Scientist: The target is 2-amino-4-hydroxy-6-hydroxymethyldihydropteridine diphosphokinase, from the Terrabacteria group.

Target sequence: MTVAYLSLGANVGDRAGNLAAARRLLAVRGARPLRASSVRETEPFGVTDQPRFLNQVIEVDWTAGPRELLAAAKAVEAAVGRTPTYRWGPREIDVDILLFGDESVADPDLVIPHPGLGEREFVRELLVELRPDLVRT

Starting minibinder: DLYEFYDALLAMFAMLEELLAEYPGDEDFQELLEALDKMFEVLDKFAMNGEEIDEEEFREAFEELEEKYNKVINR

Predicted starting complex, target first:
Amino acid sequence: MTVAYLSLGANVGDRAGNLAAARRLLAVRGARPLRASSVRETEPFGVTDQPRFLNQVIEVDWTAGPRELLAAAKAVEAAVGRTPTYRWGPREIDVDILLFGDESVADPDLVIPHPGLGEREFVRELLVELRPDLVRT
Amino acid sequence: DLYEFYDALLAMFAMLEELLAEYPGDEDFQELLEALDKMFEVLDKFAMNGEEIDEEEFREAFEELEEKYNKVINR
Repeated sequence: MTVAYLSLGANVGDRAGNLAAARRLLAVRGARPLRASSVRETEPFGVTDQPRFLNQVIEVDWTAGPRELLAAAKAVEAAVGRTPTYRWGPREIDVDILLFGDESVADPDLVIPHPGLGEREFVRELLVELRPDLVRT
Repeated sequence: DLYEFYDALLAMFAMLEELLAEYPGDEDFQELLEALDKMFEVLDKFAMNGEEIDEEEFREAFEELEEKYNKVINR
């Protein structure tokens, strides 16, 4: 069993509702949320004409490997966007793996620790709400 | 206990998601999902943020959830 950290981002539609739906769908798929950061509103990275994001980092418990967690994350992204009667409008959730235990992964489609930790201060700040020990590293 | 209740709600959520995929226009399923969402909003404050549960919010959300659940199972 491995503790992992996921970043959730939503910038269209019912943003808070999309964050909540993602957490529930992740739990259904075996990534049960243990803790959650505060929700942070940010400007879109690199593009100024998109709606603002709501962001949250969650701590999850996971029993398989990081590639299986990636597959679950991708399925949740698709499900939130592909449920018109559940959510009327475009799918609007990003699910990123920030950390997976102490593992490092450097594949073309999966990089852990996530590069966004070095690139985006708010992601690091939200992660530190759950992992204050990381401030000193 | 609240964790067991939360897990039961997740099972209900997964079941409703499947039902709404098969019956996307069903108003009773949609109303039950909305009531379930309200219950999750109350519990998420406690389960992930460590806030105390507002007993009034809990009671109101639970009563609505129970009403919509009974409507579904009694049809």

Every structure and binding outcome here comes from computation, not measurement.

The first mutant carries L10->V, Q30->L and L33->I. Binder L10 rests against target R24 and A27, Q30 grazes target T85, and L33 has no lasting contact. Do these mutations make a weaker binder?

Colleague: Yes, it is predicted to be weaker, and no reliable bound arrangement emerges. Valine may be too short to fill leucine's place, though any of the mutations could be responsible. The starting design remains our template, the best so far and the basis for the next mutant.

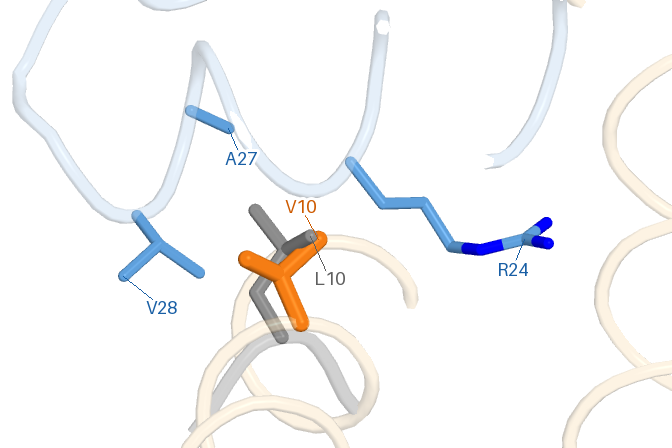
L10->V is shown beside target R24, A27 and V28, with the old side chain gray, the new one orange and target residues blue. Dashes in these pictures mark polar contacts in a single prediction; the text goes by what most predictions agree on, which may be fewer bonds.

Scientist: Next come F13->L, F40->D and E41->Q. Both phenylalanines lie against target R24, F13 also meets L25, and E41 only brushes R24. Should this count as a gain-of-binding mutant?

Colleague: No, it loses predicted binding, and its placement is uncertain. Arginine has a long hydrocarbon stem and a flat tip that aromatic rings can cover, so removing both rings may leave R24 poorly held. The template stays.

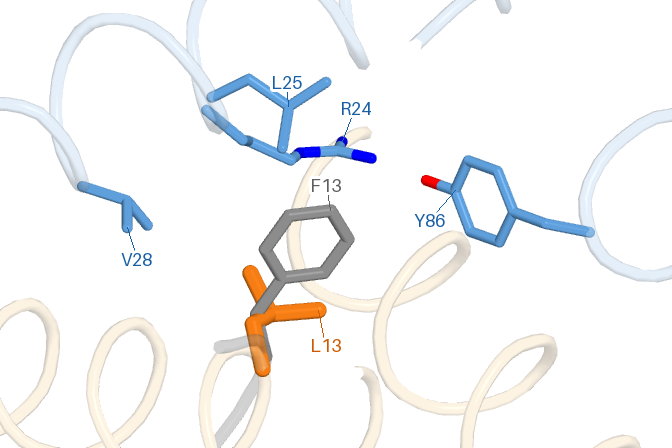
F13->L is overlaid on the template's pose, near target R24, L25, V28 and Y86.

Scientist: Do L10->D and A47->G weaken or strengthen the grip? Binder L10 contacts target R24 and A27, while A47 just reaches target L34.

Colleague: They weaken it in the prediction, leaving no dependable pose. Aspartate puts a charge where a greasy side chain sits, and glycine tends to destabilize helices. Either could hurt, so neither is kept.

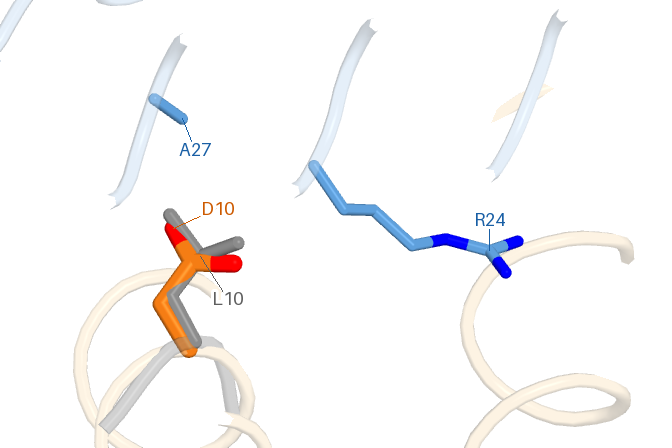
L10->D is superimposed on the template's pose beside target R24 and A27.

Scientist: Do L10->W and F40->D make a weaker binder? Both original residues lean on target R24, and L10 also on A27.

Colleague: Yes, weaker by prediction, with no convincing docking, and the template is unchanged. Tryptophan may be too bulky there. Both mutants containing F40->D fare poorly despite offering a negative charge near arginine, but neither tests it alone.

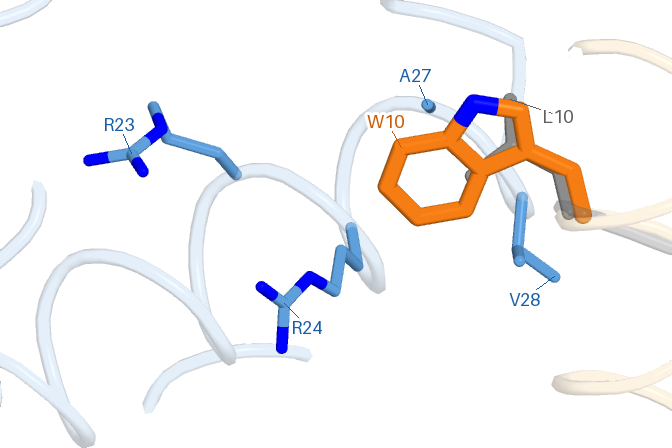
L10->W is laid onto the template's pose among target R23, R24, A27 and V28.

Scientist: What about L10->I with M48->E? Binder L10 sits on target R24 and A27, and M48 on target R23 and A36. Is that a gain in binding?

Colleague: No, a computed loss, again without a trustworthy pose. Isoleucine branches closer to the backbone than leucine and may fit differently, while glutamate gives up methionine's nonpolar surface. Both are dropped.

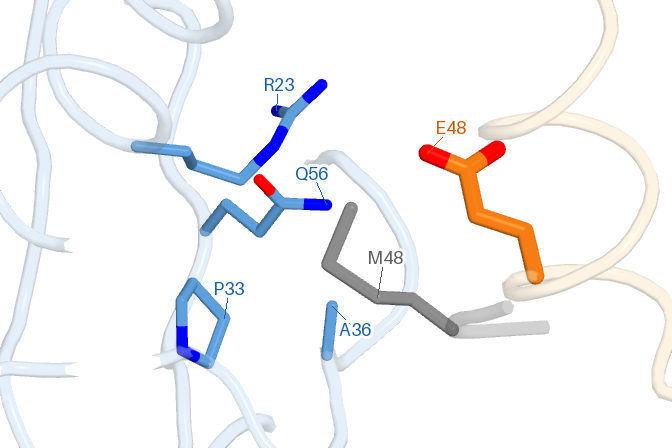
M48->E is overlaid on the template's pose near target R23, P33, A36 and Q56.

Scientist: Now E17->F and D44->E. Binder E17 skims target L25, and D44 forms salt bridges with target R23 and R24. Does the grip weaken or strengthen?

Colleague: It is predicted to strengthen greatly. F17 nestles against target A21, L25, V80, T83 and R91, and binder F13 now reaches target A21 too. E44 keeps both salt bridges with a longer side chain. Covering a largely nonpolar patch with a ring instead of a charge is a plausible explanation, although E44 may contribute. This becomes the template.

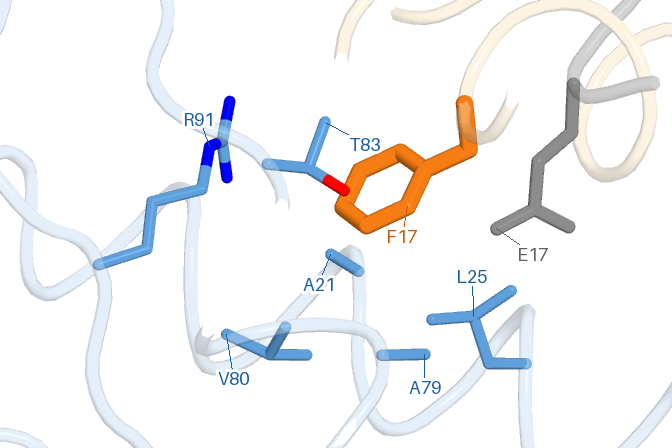
E17->F is shown with target A21, L25, A79, V80, T83 and R91.

Scientist: Take F17->S, E18->Y and A21->V. Binder F17 covers that patch around target L25, E18 grazes target R82, and the binder's own A21 rests on target T83. Is this a weaker binder?

Colleague: Yes, modelled binding is weaker, and the binder shifts position. Neither S17 nor Y18 holds a contact, and V21 only brushes target R82. Serine probably leaves the patch uncovered, though the shift complicates the reading. We keep the template.

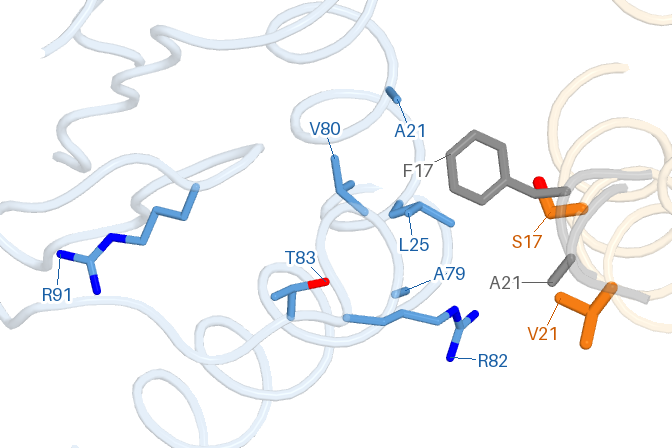
F17->S and A21->V appear with target A21, L25, V80, R82, T83 and R91.

Scientist: Consider F13->Y, D37->N and M48->L. In the template, F13 touches target A21, R24 and L25, D37 has a salt bridge to R24, and M48 lies along target P33, L34 and R35. Does this mutant gain binding?

Colleague: Yes, it gains predicted binding and becomes the template. Y13 keeps the same neighbors, N37 hydrogen bonds to R24 in place of the salt bridge, and L48 retains P33 and R35. These contacts don't explain the gain, but they suggest that position 37 can engage R24 without a charge.

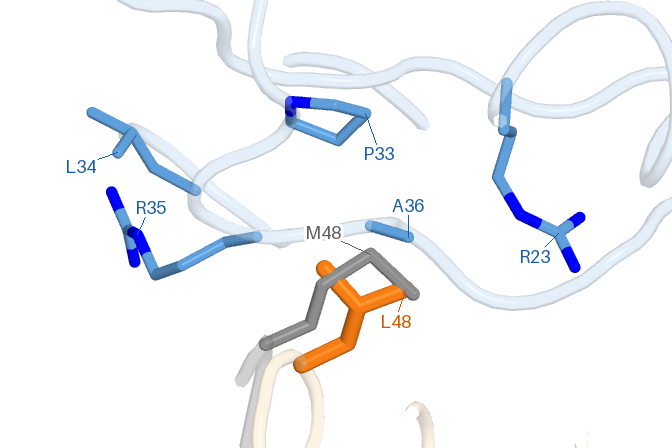
M48->L is shown beside target R23, P33, L34, R35 and A36.

Scientist: How do F17->S and F40->M affect the grip? Binder F17 now sits on target A21, L25 and T83, and F40 on R24.

Colleague: The computed grip weakens, so neither is adopted. M40 still lies against R24, whereas S17 has no stable partner. That points toward the missing ring at 17, although methionine may also be a poorer cover for the arginine.

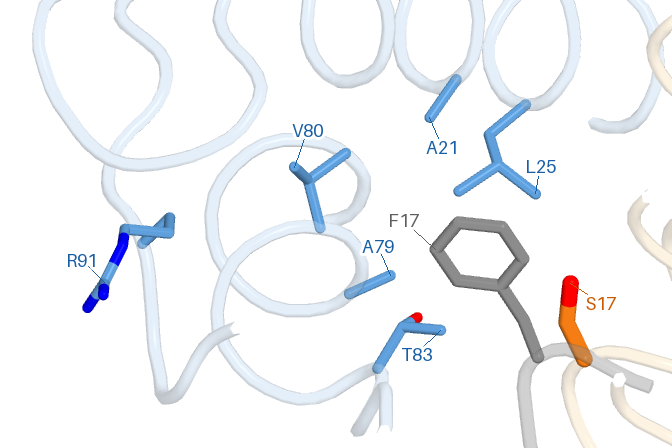
F17->S is shown near target A21, L25, A79, V80, T83 and R91.

Scientist: E18->Q and E44->Q each swap an acid for an amide. Binder E18 has only glancing contact with target R82, while E44 bridges R23 and R24. Do they make a weaker binder?

Colleague: Yes, far weaker in the prediction, with no credible bound pose. Glutamine has nearly the same shape but cannot form salt bridges, so charge seems to matter on this arginine-rich surface. E44 is the likelier cause, though it isn't isolated. The template keeps both glutamates.

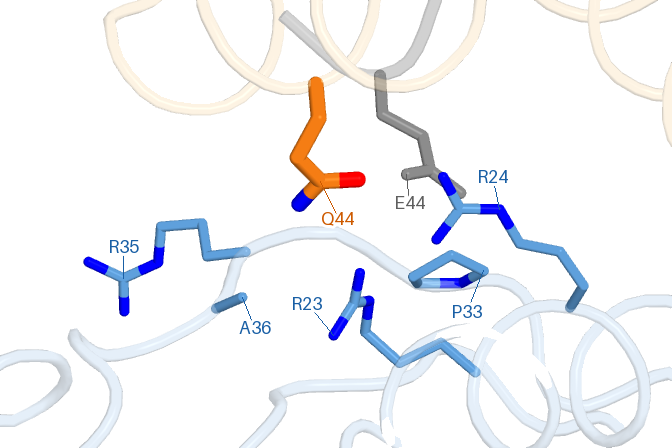
E44->Q is shown with target R23, R24, P33, R35 and A36.

Scientist: Next are L10->Y and P24->L. Binder L10 contacts target R24, A27 and V28, and P24, in a binder loop, skims target P84 and T85. Is this a gain-of-binding mutant?

Colleague: No, it is expected to lose binding, and the template stands. Y10 keeps the same partners and L24 settles against target T85, so the contacts offer no clear reason. Replacing proline might loosen the loop.

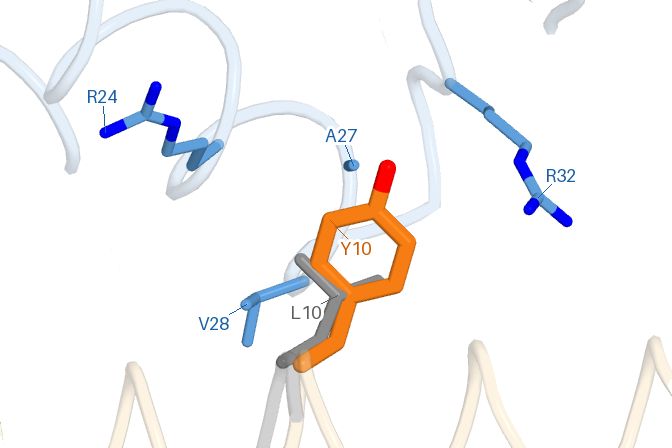
L10->Y is shown beside target R24, A27, V28 and R32.

Scientist: Do F17->L, L33->K and E34->Q weaken or strengthen the grip? Binder F17 meets target A21, L25 and T83, and L33 grazes target R91. E34 forms a salt bridge with target R87 and leans on W88.

Colleague: They weaken the predicted grip and are discarded. L17 reaches only L25, while K33 and Q34 have no persistent contacts. Leucine appears too small to span the patch, and lysine may be repelled by R91.

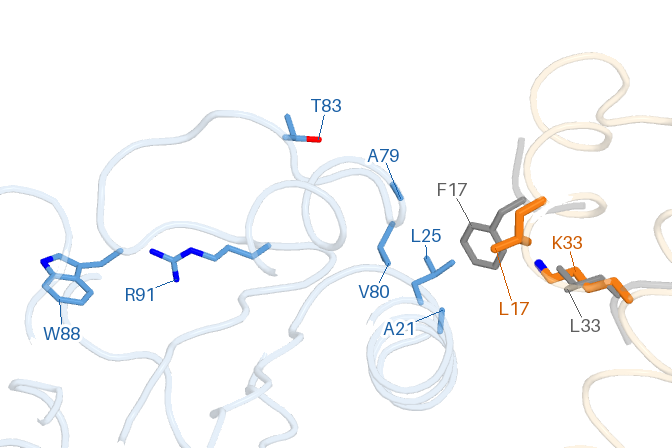
F17->L and L33->K appear with target A21, L25, V80, T83, W88 and R91.

Scientist: Now Y13->H, Q30->K and E34->I. Binder Y13 lies on target A21, R24 and L25, Q30 hydrogen bonds to target R87, and E34 engages R87 and W88. Is the result a weaker binder?

Colleague: Yes, a much weaker one by prediction, so the template holds. H13 keeps its neighbors, but K30 and I34 lose hold of the target loop, and binder L48 loses target R35. Adding a positive charge while removing a negative one near R87 plausibly drives that loop away.

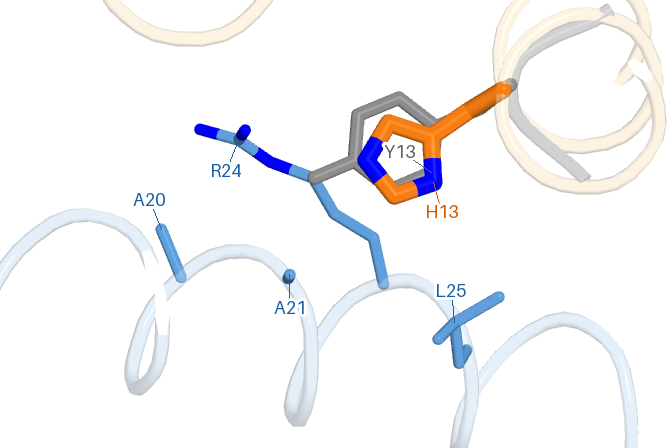
Y13->H is shown with target A20, A21, R24 and L25.

Scientist: What of A21->Y, N37->W and L48->K? Binder A21 rests on target R82, N37 hydrogen bonds to R24, and L48 sits against target P33 and R35. Do they gain binding?

Colleague: No, the predicted loss is large, and the binder has no well-defined placement. The big rings may crowd the interface, and lysine brings positive charge toward R35. Their effects can't be separated, and none is retained.

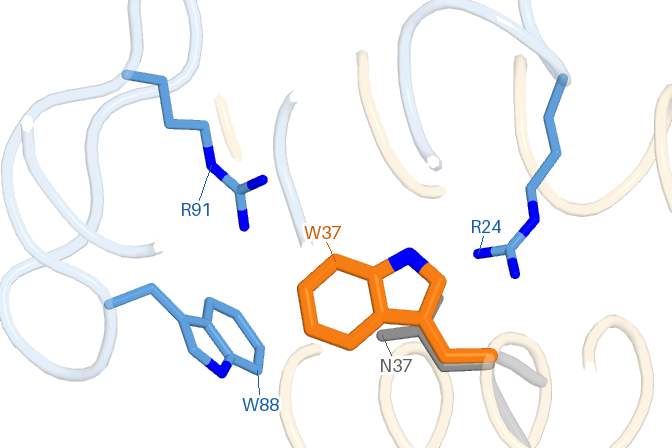
N37->W is superimposed on the template's pose near target R24, W88 and R91.

Scientist: Take F17->V with L48->F. Binder F17 covers target A21, L25 and T83, and L48 touches P33 and R35. Is the grip weaker or stronger?

Colleague: Weaker, as modelled, leaving the template in place. V17 only skims L25 and T83, while F48 keeps P33 and trades R35 for R23 and A36. Valine, like serine and leucine, seems to lack phenylalanine's reach, though F48 may share the responsibility.

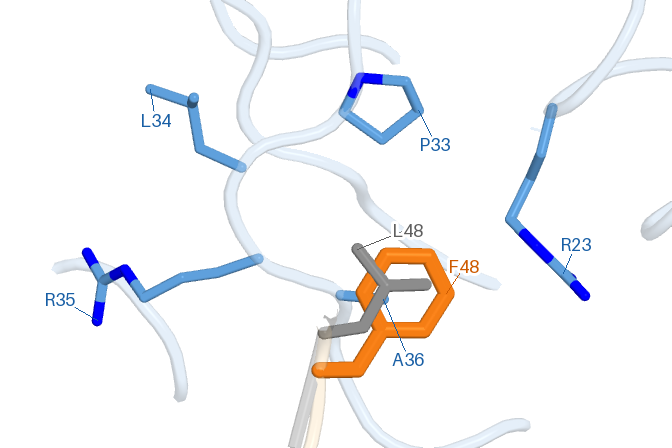
L48->F is shown beside target R23, P33, L34, R35 and A36.

Scientist: Here are Y3->R, L33->E and E34->L. Binder Y3 has no regular partner, L33 brushes target R91, and E34 pairs with R87 while resting on W88. Do these make a weaker binder?

Colleague: No, a stronger one is predicted, and it becomes the template. E33 forms a salt bridge with R91 and both hydrogen bonds to and lies against W88. L34 rests on R87 and W88. Binder E31 takes over the salt bridge to R87, while Q30 meets target T85 and hydrogen bonds to the R87 backbone. The acid and leucine seem better matched to this loop after trading places. R3 sits near the like charge of target R32, so it may simply be tolerated.

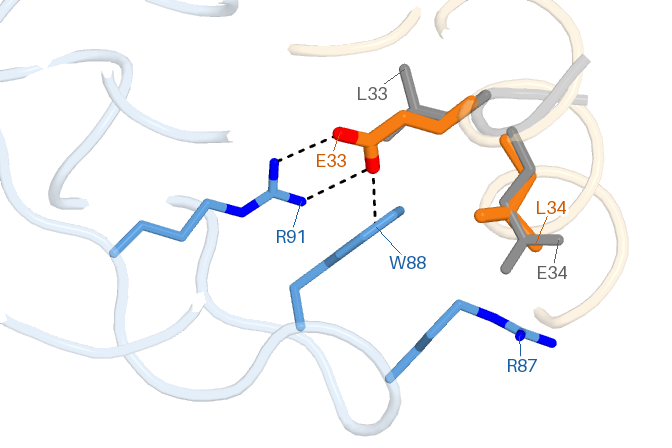
L33->E and E34->L appear with target R87, W88 and R91.

Scientist: Consider A21->E, E33->Q and E44->Y. Binder A21 touches target R82, E33 holds W88 and R91, and E44 bridges R23 and R24. Should this count as a gain in binding?

Colleague: No, computed binding falls sharply, and no reliable pose remains. Removing the charges at 33 and 44 probably costs their salt bridges, and a new glutamate at 21 does not rescue the mutant. The template stays.

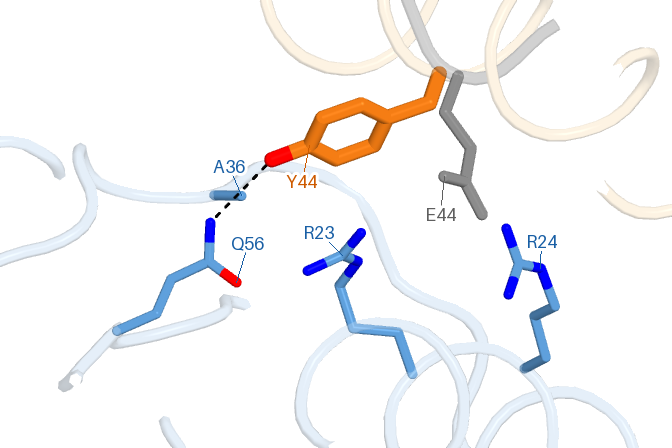
E44->Y is shown near target R23, R24, A36 and Q56.

Scientist: Which design is best overall, and what does this target want from a binder?

Colleague: The best is that template, carrying Y3->R, F13->Y, E17->F, L33->E, E34->L, D37->N, D44->E and M48->L. It is predicted to bind far better than the start, with a confidently modelled interface.

Final sequence: DLREFYDALLAMYAMLFELLAEYPGDEDFQELELALNKMFEVLEKFALNGEEIDEEEFREAFEELEEKYNKVINR

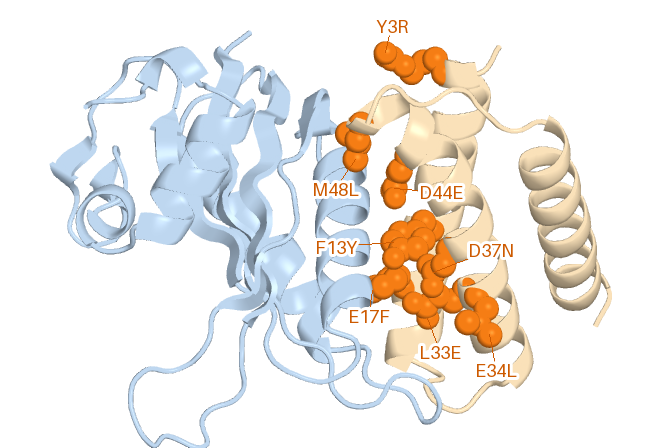
The whole final complex shows the target in pale blue and the binder in pale orange, with side chains that differ from the start as orange spheres.

Colleague: The predictions favor a nonpolar center bordered by acids that meet the target's arginines. On the binder's first helix, L10, Y13, A14 and F17 cover the target helix from A21 to V28, with a broad ring preferred at 17 and a small alanine at 21 beside target R82. On the second helix, aromatic F40 and polar N37 engage target R24, while L48 rests on P33 and R35.

Among the acids, binder E44 pairs with target R23 and R24, E33 with R91, E31 with R87, E18 with R82 and D7 with R32. Binder Q30 and L34 complete the hold on the target's R87 and W88 loop.

The predictions argue against shrinking F17, replacing L10 or F40, neutralizing E44, putting bulky rings at 21 or 37, and placing lysine at 30, 33 or 48. Because every mutant combines mutations, these preferences are inferences from patterns, and whether any design really binds is unknown.